The target is a bacterial NAD(P)-binding domain-containing protein.

Target sequence: MTLPTGWLPEIGVIGTGRMGTRLAAMFARAGRRVILGSRDPRRAEAIVEALGVPRLHAGTYEDAASAPAVLPALFLRDELIQHLEALRGHLSGKLLIDISNPFNDDYSDFLTPWDGSSAELLQQQFPEARIVGAFKNVWSEVFDRPLFDGVTSDVLVTGDDELAKQAFLNLAADTPFRYLDAGPLRNSRTVERLTLLTGRLGRQLDIYPTMNWRLLGQTVKAA

Starting nanobody, numbered sequentially along the chain: EVQLVESGGGLVQPGGSLRLSCAASDYISSFFLMGWYRQAPGKGREFVAAIFSDESINYADSVKGRFTISRDNSKNTVYLQMNSLRAEDTAVYYCAAISLRGDPSVYWGQGTQVTVSS

A model of the two together, with the target as the first chain:
Amino acid sequence: MTLPTGWLPEIGVIGTGRMGTRLAAMFARAGRRVILGSRDPRRAEAIVEALGVPRLHAGTYEDAASAPAVLPALFLRDELIQHLEALRGHLSGKLLIDISNPFNDDYSDFLTPWDGSSAELLQQQFPEARIVGAFKNVWSEVFDRPLFDGVTSDVLVTGDDELAKQAFLNLAADTPFRYLDAGPLRNSRTVERLTLLTGRLGRQLDIYPTMNWRLLGQTVKAA
Amino acid sequence: EVQLVESGGGLVQPGGSLRLSCAASDYISSFFLMGWYRQAPGKGREFVAAIFSDESINYADSVKGRFTISRDNSKNTVYLQMNSLRAEDTAVYYCAAISLRGDPSVYWGQGTQVTVSS
């Protein structure tokens, strides 16, 4: 990886899959310094070249993990924990942005019990990191065209570390979503399982996979 | 398999105009990005312009105000209108597309020569 002198990443995205590529592009287009990490450097380099977005560079998983914020874009069933274990030396004190949903292979159910979440599992396995759940409720295709007739949709953000949640919100500034603090990390149980309902409704209404949620409401006086 | 075919290159005098076309073998509305890149002799390939799936557009600083990217979904074609051409615009121009349906894939055309010469 060749970086300009003095250039420091703000966020490292691990994985060149559907979500990883979209999120790396989104953060870089919003002005963040991003490393897109891959085990195949030619793949990451080809993607970054074609994107043509300033502030986006290709690297290894280790290069991406060197950033102060790390976003693993890997599935739990594709050995997310094992890949993060290999990077453990980089994770102490890091903001770790968990986007994973614990789908089984055919997307029919979750690998986690009803009283657990992927986010909580990651925090248990990596207590030295500061886990924030984000984008779990957003299908990858939504990033391709994120406004629904000019209206932003919601990203539900969970975490037990309030400073880590604020750091995430700062990184996400100027991206085309409304970000809602959805409370403690255990609320990831609800946010992750919302995707099962969202997927079902999306297919039933013939809008899959380009659908998302917007919490509507009216401001309560003296809030 | 996606195929991209560029056309519209040629020889033009400084200050002239050319319009490049890139025809795709698949619906261009399905790509995350389509764009134009160029490679001058002895140099690396450089970004020129891109249009994203949300219709936002980026230009390299060196071409802003002179080049315009556009697309016509009904013709599966992306265009690059090049005005006020200069000698330094001489290059092979490549069309590229990124698909994020399934595993991310990058497709390149074979290129079309643009020569700006007095």

All structures and outcomes here are computed predictions, and none comes from an experiment.

The first design changes the nanobody's phenylalanine 52 to leucine, glutamate 55 to leucine and aspartate 103 to glutamate. It is predicted to bind far worse. In the parent sequence, two of these sit in CDR2: Phe52 rests against the target's Arg29, and Glu55 pairs with its Arg145. Asp103, in CDR3, only grazes the target's Arg43. The edited nanobody cannot be placed reliably, so no single edit can be blamed, and all are dropped.

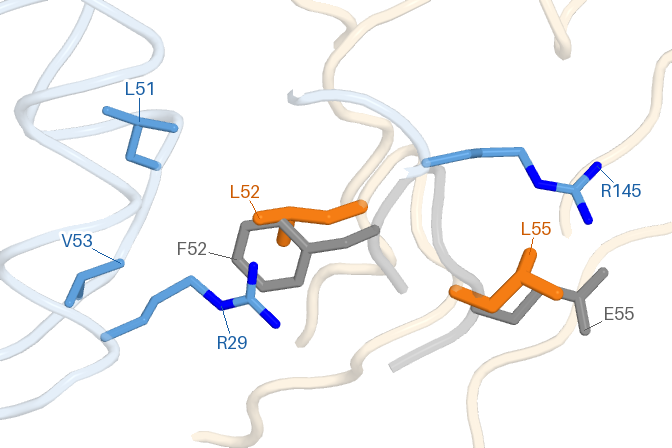
Phenylalanine 52 and glutamate 55 to leucine near Arg29 and Arg145, with old side chains gray, new ones orange and target residues blue. These views use one predicted model apiece and draw its polar contacts as dashes; the text counts only contacts that most of the models share.

Changing leucine 33 to glycine, phenylalanine 52 to glutamate and glutamate 55 to arginine also ranks far worse, again without a trustworthy pose. Glycine removes the CDR1 side chain that lay against the target's Leu51, glutamate replaces an aromatic ring with a charge, and arginine puts a positive charge where Arg145 had a negative partner. Any of these could hurt. The parent sequence stays.

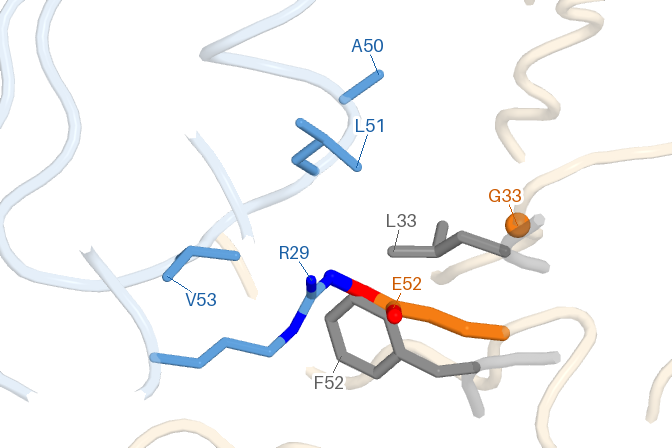
Phenylalanine 52 to glutamate and leucine 33 to glycine, near the target's Arg29 and Leu51.

With leucine 100 to methionine, in CDR3, predicted binding is much stronger. Both side chains lie against the target's Thr21 and Arg22, and the edit actually loses a backbone hydrogen bond to Arg22. Nearby, however, the nanobody's Pro104 gains contact with Arg18 and Thr21. Methionine's flexible, unbranched chain may let the loop settle closer to this helix. This becomes the parent sequence.

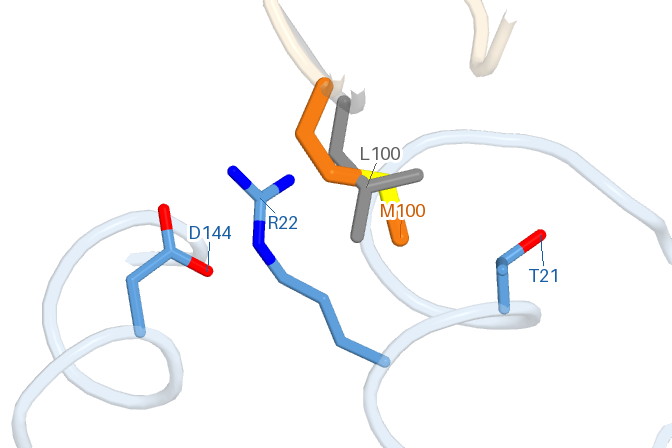
Leucine 100 to methionine, beside the target's Thr21 and Arg22.

Next comes phenylalanine 52 to tryptophan, which scores above the parent sequence. Phenylalanine was touching the target's Arg29 and Val53. Tryptophan keeps both and reaches Ala25 and Leu51 too, while the nanobody's Phe32 picks up Arg22. The larger ring probably covers more of this mostly nonpolar patch, and the edit is kept.

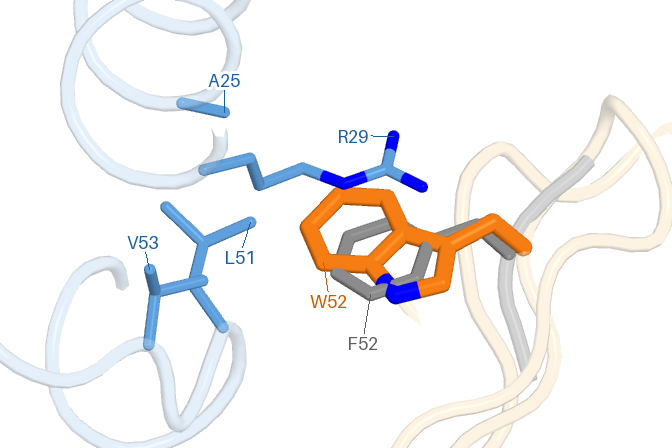
Phenylalanine 52 to tryptophan, among the target's Ala25, Arg29, Leu51 and Val53.

Tryptophan 52 to glutamate, glycine 102 to tyrosine and proline 104 to threonine together make the modelled interaction much weaker. Glu52 forms a salt bridge with the target's Arg29 but gives up Ala25, Leu51 and Val53. The nanobody's Asp54 loses its own bridge to Arg29, and its Phe32 and Ser53 no longer press against Asp144.

In CDR3, Tyr102 only brushes the target's Arg18, as glycine did. Thr104 hydrogen-bonds to Thr21 and the backbone of Thr16 and Gly17, and Asp103 now pairs with Arg43. The new polar contacts apparently cannot make up for the lost packing, and the design is discarded.

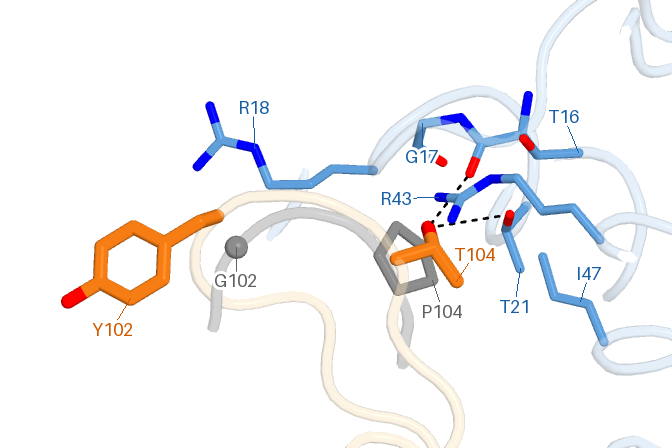
Proline 104 to threonine and glycine 102 to tyrosine, near the target's Thr16, Gly17, Arg18 and Thr21.

Glutamate 55 to aspartate leaves predicted binding about the same. The shorter acid still forms a salt bridge with the target's Arg145, so length seems to matter little here. The parent sequence keeps glutamate.

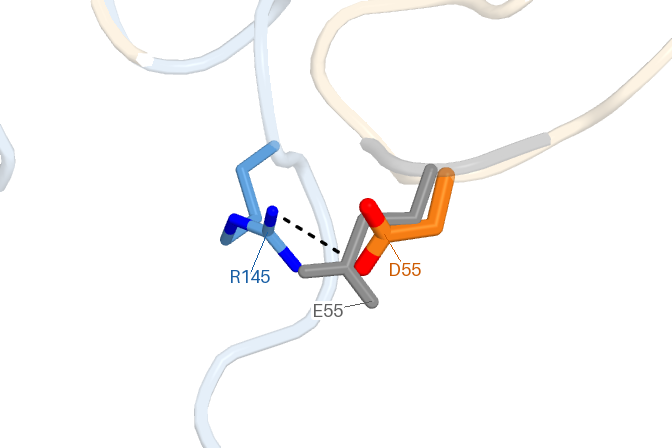
Glutamate 55 to aspartate, beside the target's Arg145.

A design with leucine 33 to histidine, methionine 100 to alanine and aspartate 103 to glutamate ranks level with the parent sequence. His33 stays against the target's Leu51 and adds hydrogen bonds to the backbone of Ala50 and Leu51, while the longer Glu103 reaches Arg43 for a salt bridge. Ala100 has a backbone hydrogen bond to Arg22 but loses methionine's packing, and Pro104 slips off Thr16. Gains and losses may cancel, and nothing is carried forward.

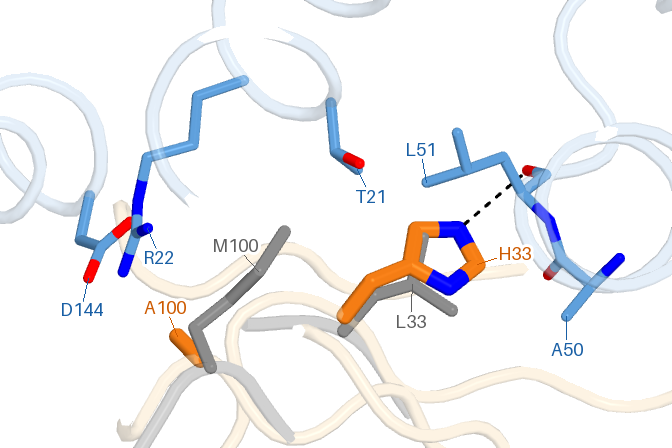
Leucine 33 to histidine and methionine 100 to alanine, near the target's Thr21, Arg22, Ala50 and Leu51.

Serine 53 to alanine, in CDR2, also scores about the same. Alanine cannot make serine's hydrogen bond to the backbone of the target's Asp144, but it still touches that residue and keeps the backbone hydrogen bond to Arg145. The salt bridges from the nanobody's Asp54 and Glu55 disappear as well, at no evident cost. The hydroxyl looks dispensable, though the edit is not adopted here.

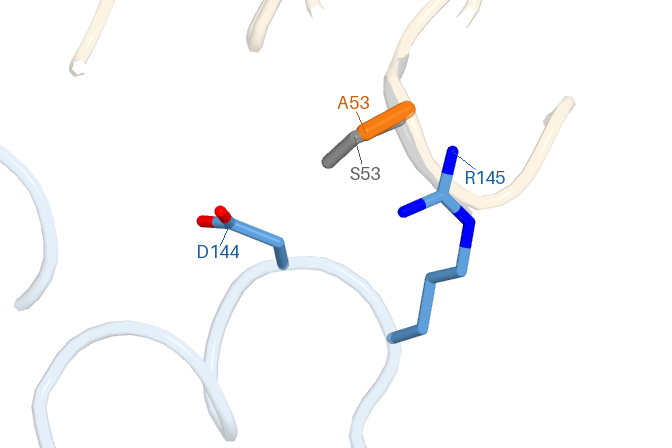
Serine 53 to alanine, next to the target's Asp144 and Arg145.

With glutamate 55 to glutamine, the modelled interaction is essentially unchanged. The neutral side chain loses the salt bridge to the target's Arg145 and finds no lasting partner. Meanwhile, the nanobody's Arg71 is no longer close to Arg145, which may ease repulsion, and its Trp108 gains contact with Ala50. The bridge seems optional, and the parent sequence stands.

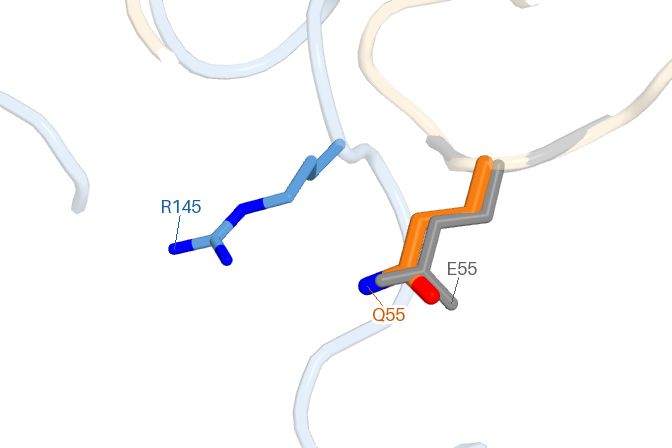
Glutamate 55 to glutamine, near the target's Arg145.

Leucine 33 to aspartate, serine 53 to aspartate and proline 104 to valine give a design that scores far below the parent sequence. No dependable pose emerges, so any explanation is tentative. One new acid replaces a nonpolar contact with the target's Leu51, another could repel its Asp144, and valine removes the proline ring that lay along Thr16, Gly17, Arg18 and Thr21. All three edits are dropped.

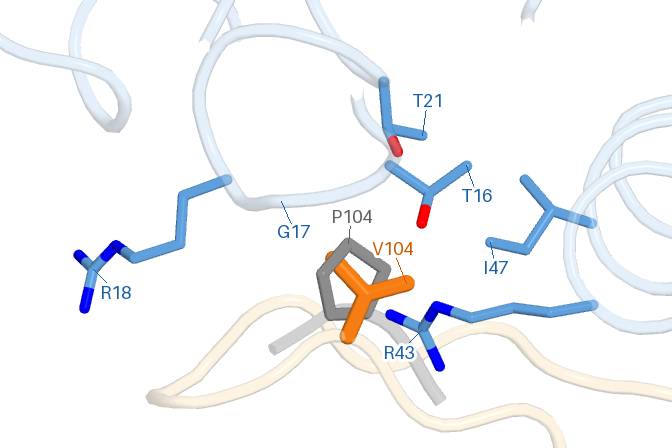
Proline 104 to valine, near the target's Thr16, Gly17, Arg18 and Thr21.

Proline 104 to leucine, on its own, is predicted to bind far worse. Of the four target residues that proline lay against, leucine keeps only Thr21, and the backbone hydrogen bond to Arg43 is gone. Being hydrophobic is evidently not enough. Proline's compact ring and restricted backbone probably hold CDR3 in a shape that fits this surface, and it stays.

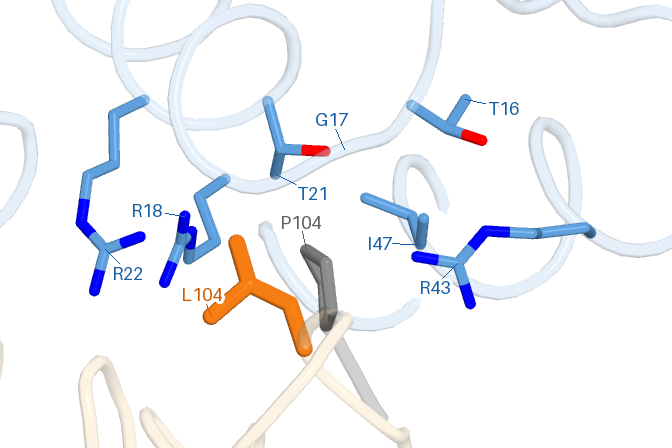
Proline 104 to leucine, with the target's Thr16, Gly17, Arg18, Thr21 and Arg43.

Predicted binding is weaker with methionine 100 to glutamine, proline 104 to aspartate and valine 106 to glutamine, and the nanobody adopts a different pose. Gln100 leaves the target's Thr21 and Arg22 and only skims Arg18 and Arg43. Asp104 moves to Arg39 and Asp40. Gln106 trades valine's contacts with Ile47 and Ala50 for Arg42, Arg43 and a hydrogen bond to Asp40. Making three nonpolar CDR3 residues polar seems to remove what anchored the loop, and the design is set aside.

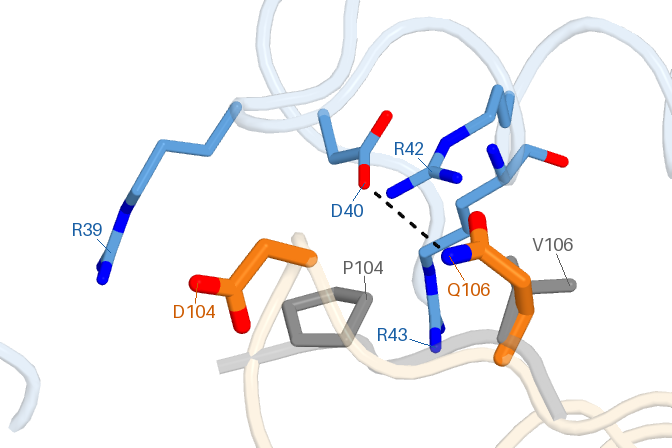
Proline 104 to aspartate and valine 106 to glutamine near the target's Arg39, Asp40, Arg42 and Arg43, with the old binder laid onto the new pose.

Combining phenylalanine 31 to leucine, glutamate 55 to aspartate and methionine 100 to alanine ranks worse. Position 31, in CDR1, has no stable target contact either way, and Asp55 keeps the bridge to Arg145. Ala100 again swaps packing against Thr21 and Arg22 for a backbone hydrogen bond, while Pro104 loses Thr16 and Asp54 loses its bridge to Arg29. Alanine is a plausible cause, now without His33 and Glu103 to compensate, but an indirect effect of Leu31 is also possible. The parent sequence is retained.

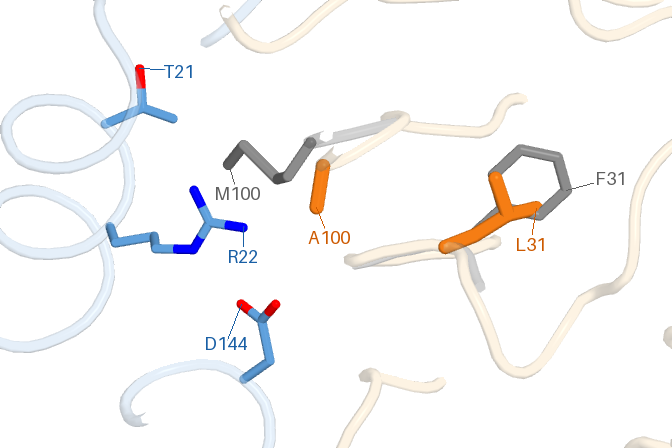
Methionine 100 to alanine and phenylalanine 31 to leucine, with the target's Thr21, Arg22 and Asp144.

Serine 53 to alanine, serine 56 to glycine and isoleucine 98 to leucine together are predicted to bind better. Ala53 behaves as before against the target's Asp144 and Arg145, and Gly56, like serine, hardly meets Arg29. In CDR3, Leu98 keeps contact with Leu51 but loses Ala50. These contacts do not explain the gain. Since Ala53 alone was neutral, the other edits or the combination presumably matter. All three enter the parent sequence.

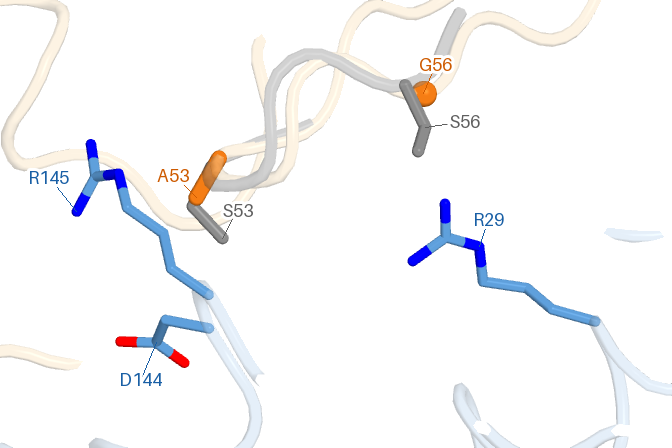
Serine 53 to alanine and serine 56 to glycine, near the target's Arg29, Asp144 and Arg145.

Aspartate 54 to serine, in CDR2, makes the modelled interaction weaker. Serine preserves the backbone hydrogen bond with the target's Asp144 but cannot form the salt bridge to Arg29. That is the likeliest cause, although the bridge vanished without penalty in the earlier design with Ala53 alone. Aspartate stays.

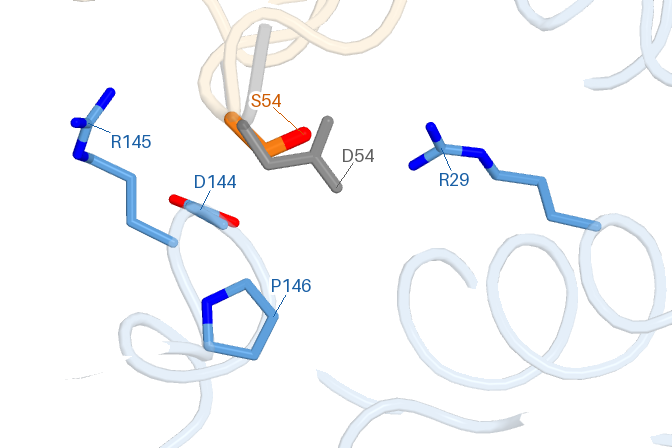
Aspartate 54 to serine, near the target's Arg29, Asp144 and Arg145.

The best design overall carries Trp52, Ala53, Gly56, Leu98 and Met100. It ranks far better than the starting nanobody, and its interface is predicted with confidence.

Its sequence is: EVQLVESGGGLVQPGGSLRLSCAASDYISSFFLMGWYRQAPGKGREFVAAIWADEGINYADSVKGRFTISRDNSKNTVYLQMNSLRAEDTAVYYCAALSMRGDPSVYWGQGTQVTVSS

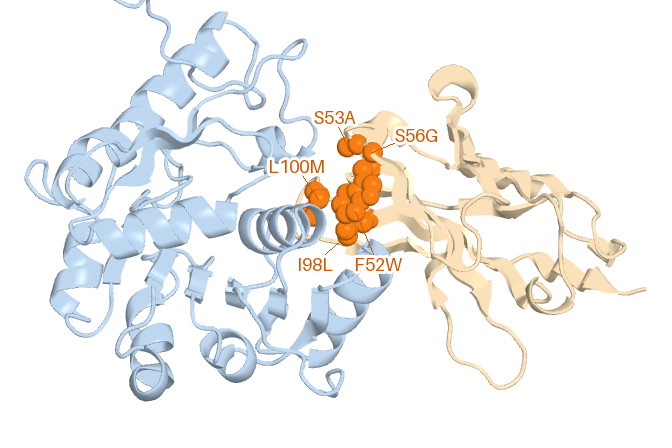
The whole final complex, with the target pale blue, the nanobody pale orange and side chains that differ from the start as orange spheres.

Against this target, the predictions favor close, mostly nonpolar packing. The clearest preferences in the nanobody are a large aromatic at 52 to cover the target's Ala25, Arg29, Leu51 and Val53, methionine at 100 against Thr21 and Arg22, and proline at 104 along Thr16, Gly17, Arg18 and Thr21. The nanobody's Phe32, Leu33, Leu98 and Val106 extend that packing around the target's Leu51, Ala50 and Ile47. Its framework residues Tyr37, Arg45, Phe47 and Trp108 meet the stretch from Glu49 to Gly52, though no edit tests them.

Among the polar positions, the predictions favor aspartate at 54, facing the target's Arg29, while 55 tolerates either acid or glutamine and 53 accepts serine or alanine. They argue against replacing Pro104 and, on the evidence of combined edits, against shrinking or charging position 52, putting glycine or aspartate at 33, or making the CDR3 contacts polar. Extra hydrogen bonds and salt bridges are unlikely to pay in these models if they come at the expense of packing.